# Substitutions in a nanobody against a RelE family toxin

The target is a type II toxin-antitoxin system RelE family toxin from Mycobacteriales.

Target sequence: MGLAPDDPRYKIEYERSALAELKRVEPVSQRKAIADAIRDLRFEPRPDGCTKLSGRSGYRIRIGGYRVIYLIDDQADVVTVTMVGNRGAIYKRRN

Starting nanobody (VHH), numbered sequentially along the chain: DVQLQASGGGSVQAGGSLRLSCVASQNISLIPYVGWYRQVPGSQRERVALIVVDDPTYAGSVEGRFTISRDNAKNSIYLQMNNLKPEDSAVYYCRAEGRRDYWGQGTQVTVSS

Structure prediction before any mutation:
Amino acid sequence: MGLAPDDPRYKIEYERSALAELKRVEPVSQRKAIADAIRDLRFEPRPDGCTKLSGRSGYRIRIGGYRVIYLIDDQADVVTVTMVGNRGAIYKRRN
Amino acid sequence: DVQLQASGGGSVQAGGSLRLSCVASQNISLIPYVGWYRQVPGSQRERVALIVVDDPTYAGSVEGRFTISRDNAKNSIYLQMNNLKPEDSAVYYCRAEGRRDYWGQGTQVTVSS
């Protein structure tokens, strides 16, 4: 019996501010690359190249000059995107 | 939880147009992945169009003819279908990928030669 190849475990949620940040990314090709990387977390929320944040819950991935900060809830099978921005913007954010 | 109600299907001659609507029972503005799928009896459901955040993507067979959109103020997802062909005949389902997969009940599109 074969496995179902497109049966992801996780679902993606966005905090309101993170979705707004993603919508402002330019150019469209960069926004699509970031959005695709985020959607792929449905299959593997801890991909190669992710970084677990020190001293707190959460993870970071990099796409070009942009970073995505997110939380993983393995009990509810949900990934929550909390921040999207370039390095400077992420460092200044209070979340 | 969230219920999706699809409508706008019907019968149309080849070359015609239809506009499908999908209304959510609750606010879906923070669900960034919404789309339309279709199914012909005896076949698997296939992806027709998907919005990823604000950026639509399409199956090759419908690109240039179909347009997906959403209106968050109306909790609605739309599919404008132009230049319809008999091979577009199917039941069309809307989908929203939130904390759970939400599917509409389907709306029949029938395109005759």
């Amino acid at each position: 019996m074969g496995l179902a190849p497109d049966d992801p475990r996780y679902k993606i949620e966005y905090e309101r501010s993170a979705l707004a940040e993603l919508k402002r990314v330019e150019p469209v090709s960069q926004r699509k690359a970031i959005a695709d990387a985020i959607r792929d977390l449905r299959f593997e929320p801890r991909p190669d190249g992710c970084t677990k944040l020190s001293g707190r819950s959460g993870y970071r991935i990099r796409i070009g000059g942009y970073r995505v900060i997110y939380l993983i809830d393995d009990q509810a099978d949900v990934v929550t995107v909390t921040m999207v921005g370039n390095r400077g913007a992420i460092y200044k954010r209070r979340n | 939880d969230v219920q999706l109600q699809a409508s706008g299907g019907g019968s149309v001659q080849a070359g015609g147009s239809l506009r499908l609507s999908c209304v959510a029972s609750q606010n879906i503005s923070l669900i960034p992945y919404v789309g339309w799928y279709r199914q012909v009896p005896g076949s698997q459901r296939e992806r027709v169009a998907l919005i990823v955040v604000d950026d639509p993507t399409y199956a090759g067979s419908v690109e240039g003819r179909f347009t997906i959109s959403r209106d968050n103020a109306k909790n609605s997802i739309y599919l404008q279908m132009n230049n319809l062909k008999p091979e577009d005949s199917a039941v069309y389902y809307c989908r929203a990928e939130g904390r759970r997969d939400y599917w509409g009940q389907g709306t029949q599109v029938t395109v005759s030669s």

All structures and binding changes described here are computed predictions, not experimental observations.

## Round 1: Y33L+D54Y

Y33L in CDR1 and D54Y in CDR2 are together predicted to diminish binding sharply. In the starting design, Y33 lies against target I12, Y14 and R39 and hydrogen-bonds to Y14, while D54 forms a salt bridge with target K23. The model cannot place the variant reliably, and the damage cannot be assigned to either substitution. The starting design remains the parent.

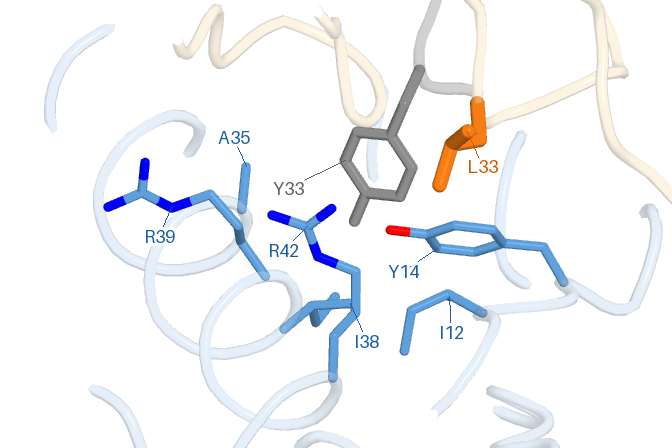
Y33L beside target I12, Y14 and R39, with the old side chain gray, the new one orange and target residues blue. Here and below, any dashes link polar atoms that lie close in one sampled model; only those that persist from model to model count as bonds in the text.

## Round 2: L50I

With L50I in CDR2, the modelled interface is essentially unchanged. Leucine and isoleucine both only graze target R39, so moving the branch point probably has little to act on. The parent keeps L50.

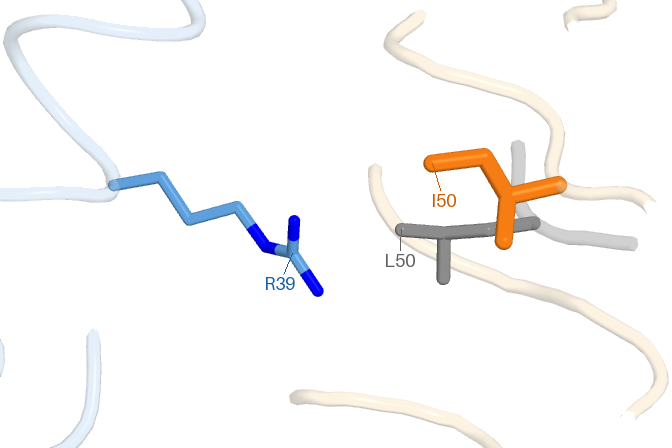
L50I next to target R39.

## Round 3: S29A+D55L

The nanobody carrying S29A+D55L is more likely to bind, by the model, and becomes the parent. In CDR1, S29 skims target R16 and L19, and A29 skims only L19. In CDR2, D55 pairs with target R31 and rests against K32, whereas L55 lies along both. Binder D54 switches its salt bridge from target K23 to R31, and binder Y33 loses its packing against target Y14.

Arginine and lysine have long hydrocarbon stems, which leucine may cover while D54 takes over the charge pairing. Neither substitution is tested alone, so the credit belongs to the pair.

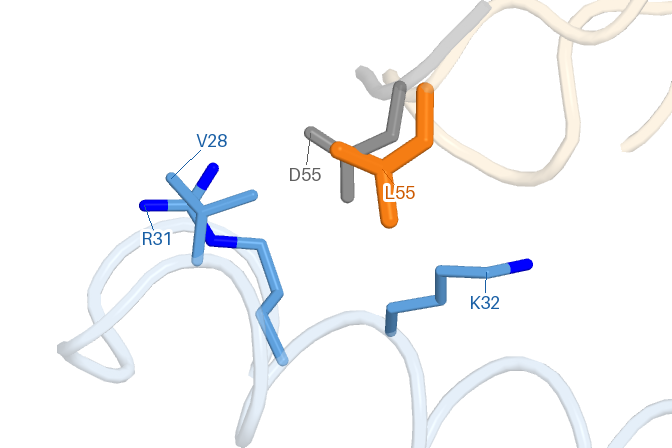
D55L with target V28, R31 and K32.

## Round 4: Y33L

With Y33L alone, the modelled interface deteriorates severely. The parent's CDR1 tyrosine sits against target I12 and R39, but leucine hardly reaches R39, and binder E97 loses its salt bridge to that arginine. Hydrophobicity alone seems unable to replace the ring's reach and flat face. This could account for round 1, though the effect of D54Y remains unknown. Y33 stays.

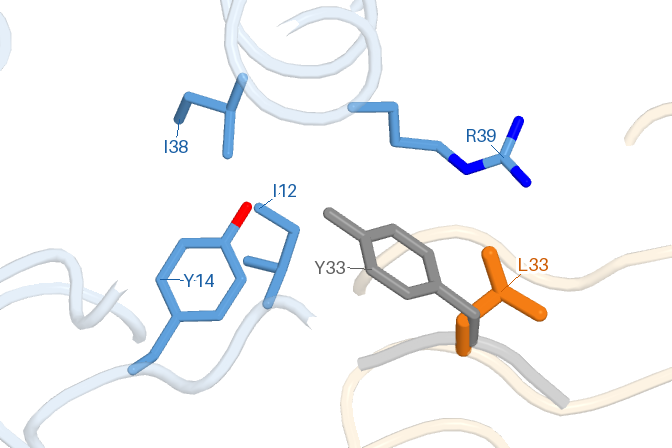
Y33L among target I12, Y14, I38 and R39.

## Round 5: L30M

L30M in CDR1 is predicted to boost binding and is carried forward. Leucine contacts target R16, and methionine keeps that contact while also reaching target L19 in the same helix. Its longer, unbranched side chain probably follows this surface more closely, covering both the arginine stem and the leucine.

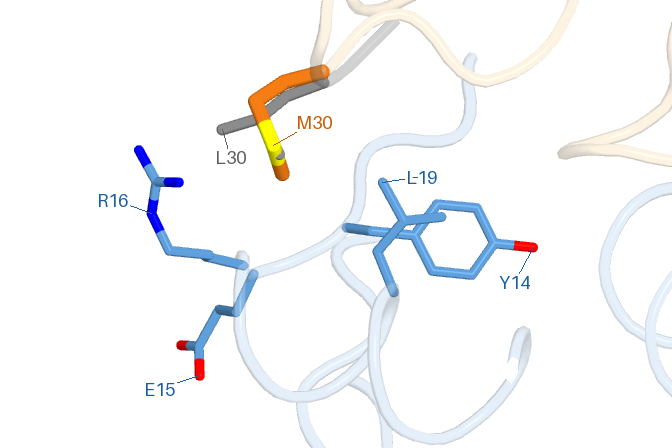
L30M with target Y14, E15, R16 and L19.

## Round 6: Y33W+L50Y

Y33W+L50Y makes the nanobody much less likely to bind, by the model. W33 still meets target R39 but trades I12 for A35, and Y50 is as marginal to R39 as L50. Binder P32 gains contact with target L19, yet binder D54 loses its salt bridge to target R31 and binder R99 leaves target V78. The larger rings may disturb how the loops sit, although their effects cannot be separated. Both are dropped.

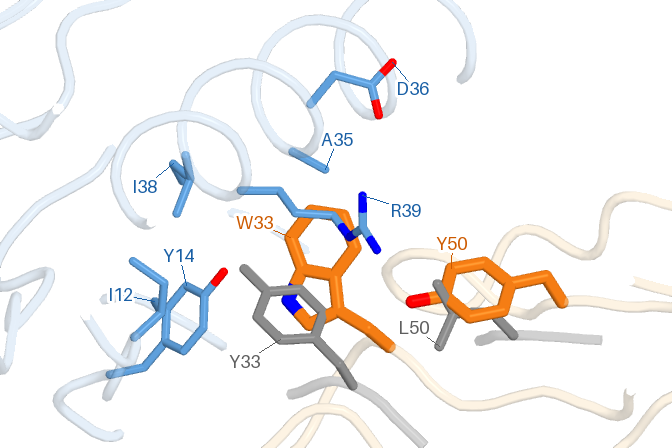
Y33W+L50Y near target I12, Y14, A35 and R39.

## Round 7: M30G

M30G is predicted to diminish binding greatly. Where methionine covers target R16 and L19, glycine only brushes L19, and a salt bridge between binder E97 and target K11 also disappears. Removing the side chain presumably uncovers this patch and may loosen CDR1. The parent retains M30.

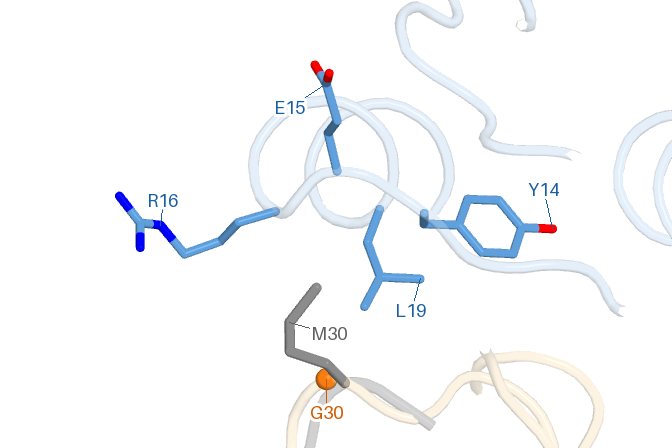
M30G beside target R16 and L19.

## Round 8: Y33Q

The modelled interface deteriorates with Y33Q, which is not kept. Glutamine makes a hydrogen bond to target R39 but gives up tyrosine's packing against I12 and R39. The polar contact may explain why the penalty is milder than with leucine, yet it apparently cannot replace the ring.

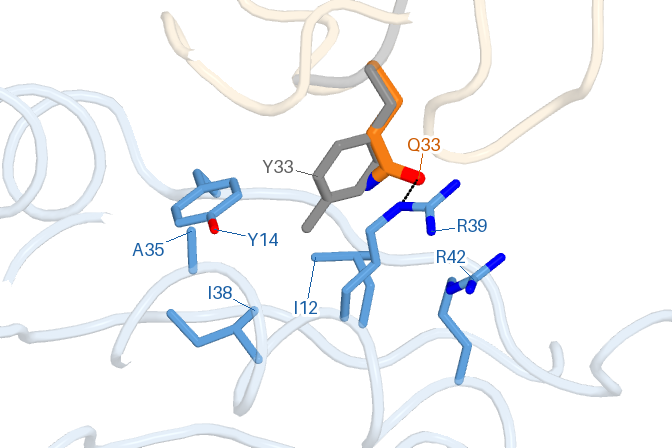
Y33Q with target I12, Y14, R39 and their neighbors.

## Round 9: G98D

G98D in CDR3 improves the modelled interface and joins the parent. Glycine and aspartate alike make only glancing contact with target K11 and I12, so the contacts do not explain the gain. A negative charge may suit a surface bearing K11, R39 and R42, or replacing glycine may steady the loop.

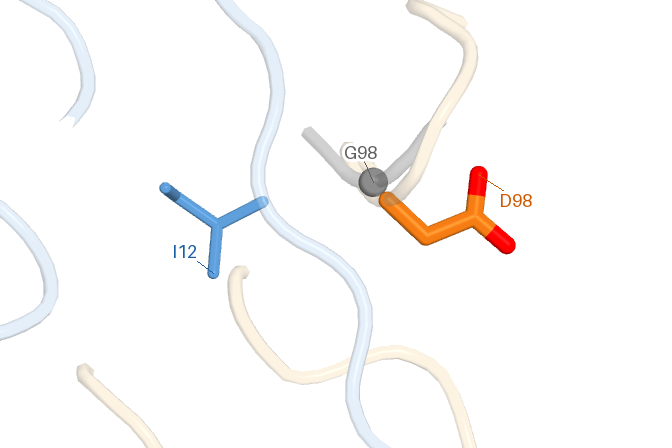
G98D next to target I12.

## Round 10: D98L

By the model, the D98L variant is far less likely to bind. Unlike the peripheral aspartate, L98 presses against target I12, Y14, R39 and R42, and its backbone hydrogen-bonds to that of I12. However, the nanobody shifts. Binder M30, P32 and V53 gain contacts with target Y14, L19 and R31, respectively, while binder Y33, V52 and V53 lose theirs with target I12, R39 and Y14.

Leucine seems to win its contacts by displacing a better arrangement, and it also removes a possibly useful charge. D98 stays.

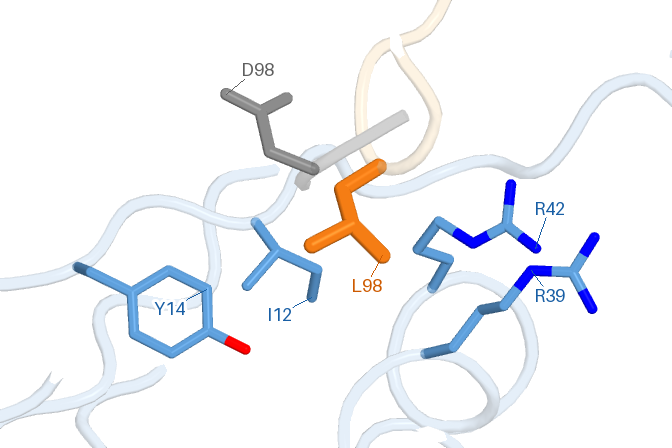
D98L with target I12, Y14, R39 and R42, the old binder superimposed on the new pose.

## Round 11: L50F+V53I

The CDR2 pair L50F+V53I is predicted to diminish binding steeply and is discarded. F50 settles against target R39, which L50 only grazes, and I53 keeps valine's contacts with target Y14, L19, L22 and K23. Binder R47 now lies close to target R39. Repulsion between these arginines or crowding by either larger side chain could be responsible, but nothing here isolates the cause.

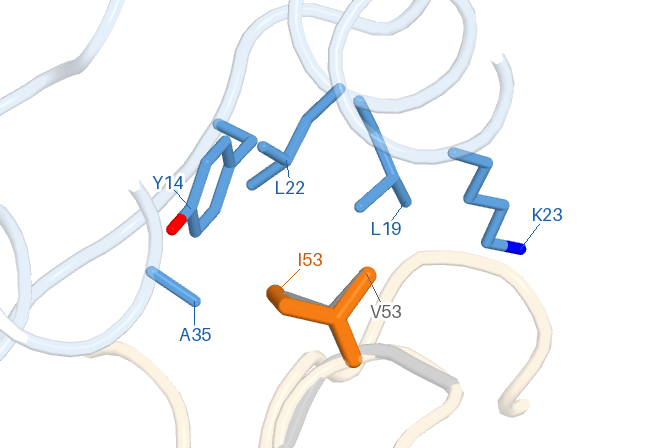
V53I among target Y14, L19, L22, K23 and A35.

## Round 12: Y33P

Under Y33P, the modelled interface deteriorates drastically, and no reliable binding pose emerges. Proline removes the ring that rests on target I12 and R39. It also restricts the backbone and, directly after binder P32, may reshape CDR1. The parent is unchanged.

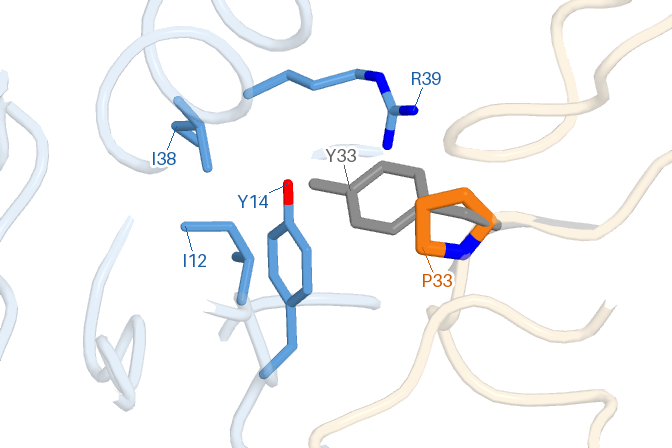
Y33P overlaid on the earlier design's pose, with target I12, Y14, I38 and R39.

## Round 13: P32V

P32V in CDR1 leaves the nanobody much less likely to bind, by the model. Valine keeps proline's contact with target Y14 and adds L19, while binder R99 loses its packing against target E13. These changes hardly explain so large a drop. Proline's rigidity may help position binder M30 and Y33, and P32 is retained.

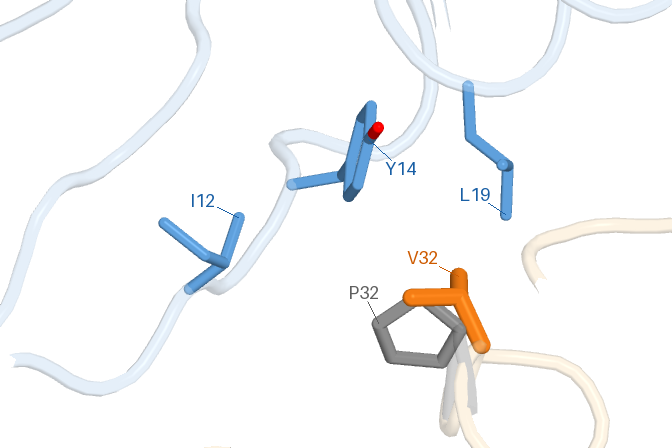
P32V with target I12, Y14 and L19.

## Round 14: M30D

M30D is predicted to diminish binding and is set aside. Aspartate stays against target R16 and forms a salt bridge with it, but lacks methionine's contact with L19. Binder Y33 gains a hydrogen bond to target Y14, while binder E97 loses its salt bridge to target R39. Nonpolar coverage appears to be worth more here than charge pairing, though aspartate costs less than glycine.

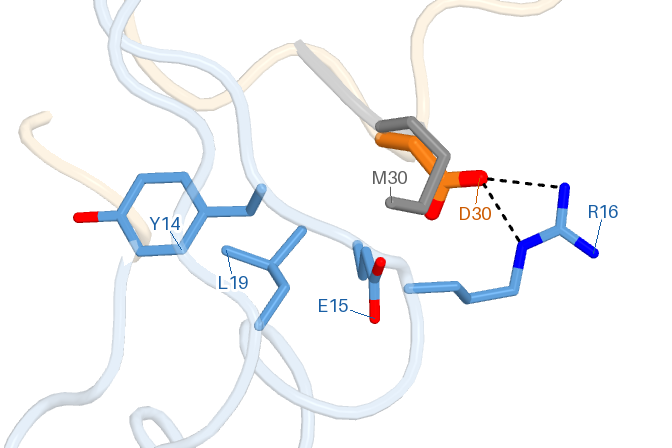
M30D beside target Y14, E15, R16 and L19.

## Round 15: V53L

The modelled interface deteriorates sharply with V53L in CDR2. Valine nestles among target Y14, L19, L22 and K23, whereas the leucine variant cannot be placed with confidence. A snug site with little room for another carbon would fit both this result and round 11. V53 stays.

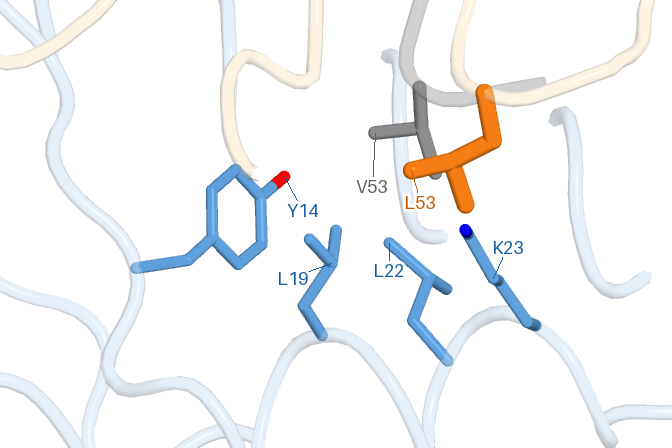
V53L with target Y14, L19, L22 and K23.

## Round 16: V52I

V52I leaves predicted binding about level. Either side chain at this CDR2 position rests against target R39, so the extra carbon seems to be accommodated without adding anything useful. The parent keeps valine.

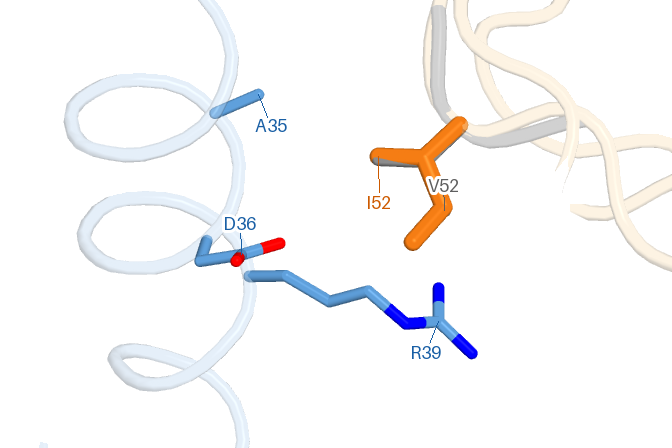
V52I near target A35, D36 and R39.

## Round 17: R95K

With R95K in CDR3, the nanobody is about as likely to bind as the parent, by the model. R95 sits near the similarly charged target K11, whereas K95 has no persistent target contact. Binder Y33 gains a hydrogen bond to target Y14, but binder E97 loses its packing and salt bridge with K11. The gains and losses may cancel, and R95 is kept.

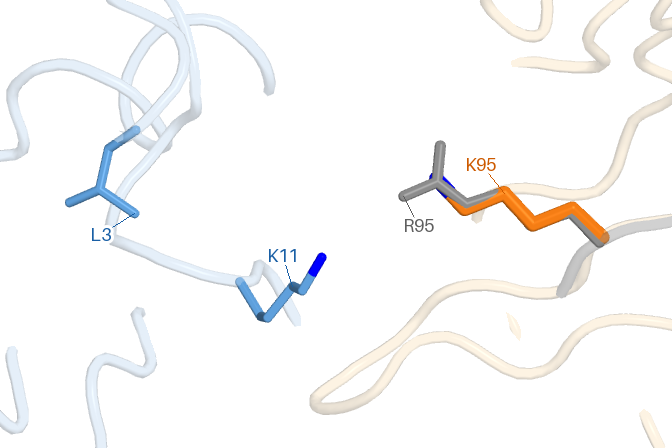
R95K with target L3 and K11.

## Round 18: M30G

M30G, now on the parent containing D98, is again predicted to diminish binding greatly. Methionine's packing against target R16 and L19 shrinks to a faint touch on L19, and a new hydrogen bond from binder Y33 to target Y14 does not compensate. Binder E97 loses no salt bridge this time, which points to the missing methionine as the common cause. M30 stays.

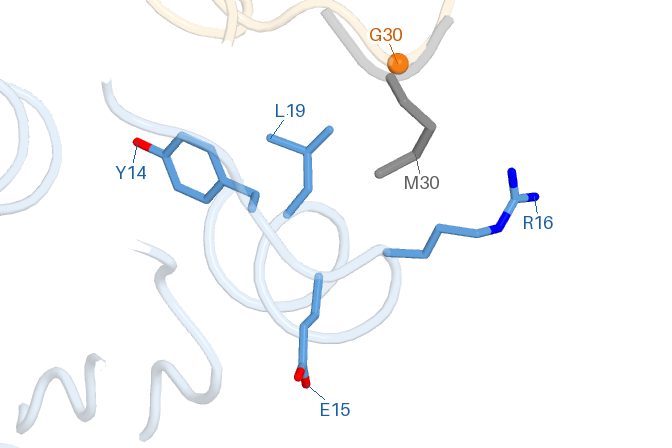
M30G among target Y14, E15, R16 and L19.

## The final design

The best design is the parent from round 9, carrying S29A+L30M+D55L+G98D. By the model, it is far more likely to bind than the starting nanobody, and its interface is predicted with confidence.

Final sequence: DVQLQASGGGSVQAGGSLRLSCVASQNIAMIPYVGWYRQVPGSQRERVALIVVDLPTYAGSVEGRFTISRDNAKNSIYLQMNNLKPEDSAVYYCRAEDRRDYWGQGTQVTVSS

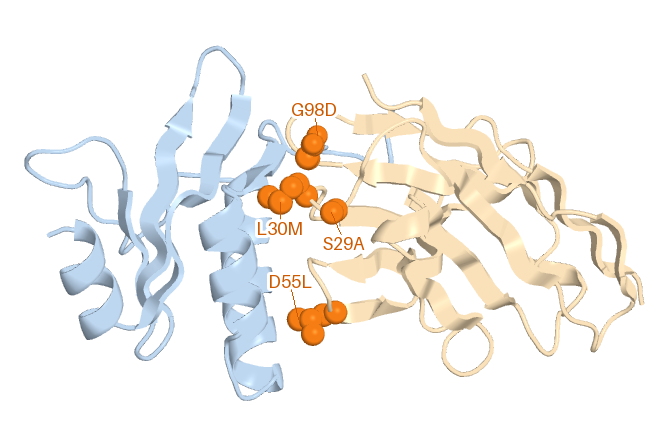
The final complex, with the target pale blue, the binder pale orange and side chains that differ from the start as orange spheres.

## What this target wants from a binder

The predictions favor closely fitted nonpolar contacts in CDR1 and CDR2. These come from a long, flexible M30 across target R16 and L19, a rigid P32 against target Y14, the Y33 ring on target I12 and R39, and a compact V53 among target Y14, L19, L22 and K23. Leucine at binder position 55, favored together with A29, lies along target R31 and K32. Binder positions 50 and 52 tolerate isoleucine without gain.

Around this core, the predictions favor complementary charge. Binder D54 pairs with target R31, E97 with target K11 and R39, D101 with target K11, and R99 with target E13. Aspartate is also preferred at binder position 98, despite little direct contact.

The model disfavors replacing Y33, shortening M30, exchanging P32 for valine, enlarging V53 or placing leucine at 98. Aromatic residues at 50 fare poorly too, though they appear only alongside other substitutions. An added hydrogen bond, salt bridge or hydrophobic contact is not predicted to pay off here when it displaces the packing of M30 or Y33 in this core.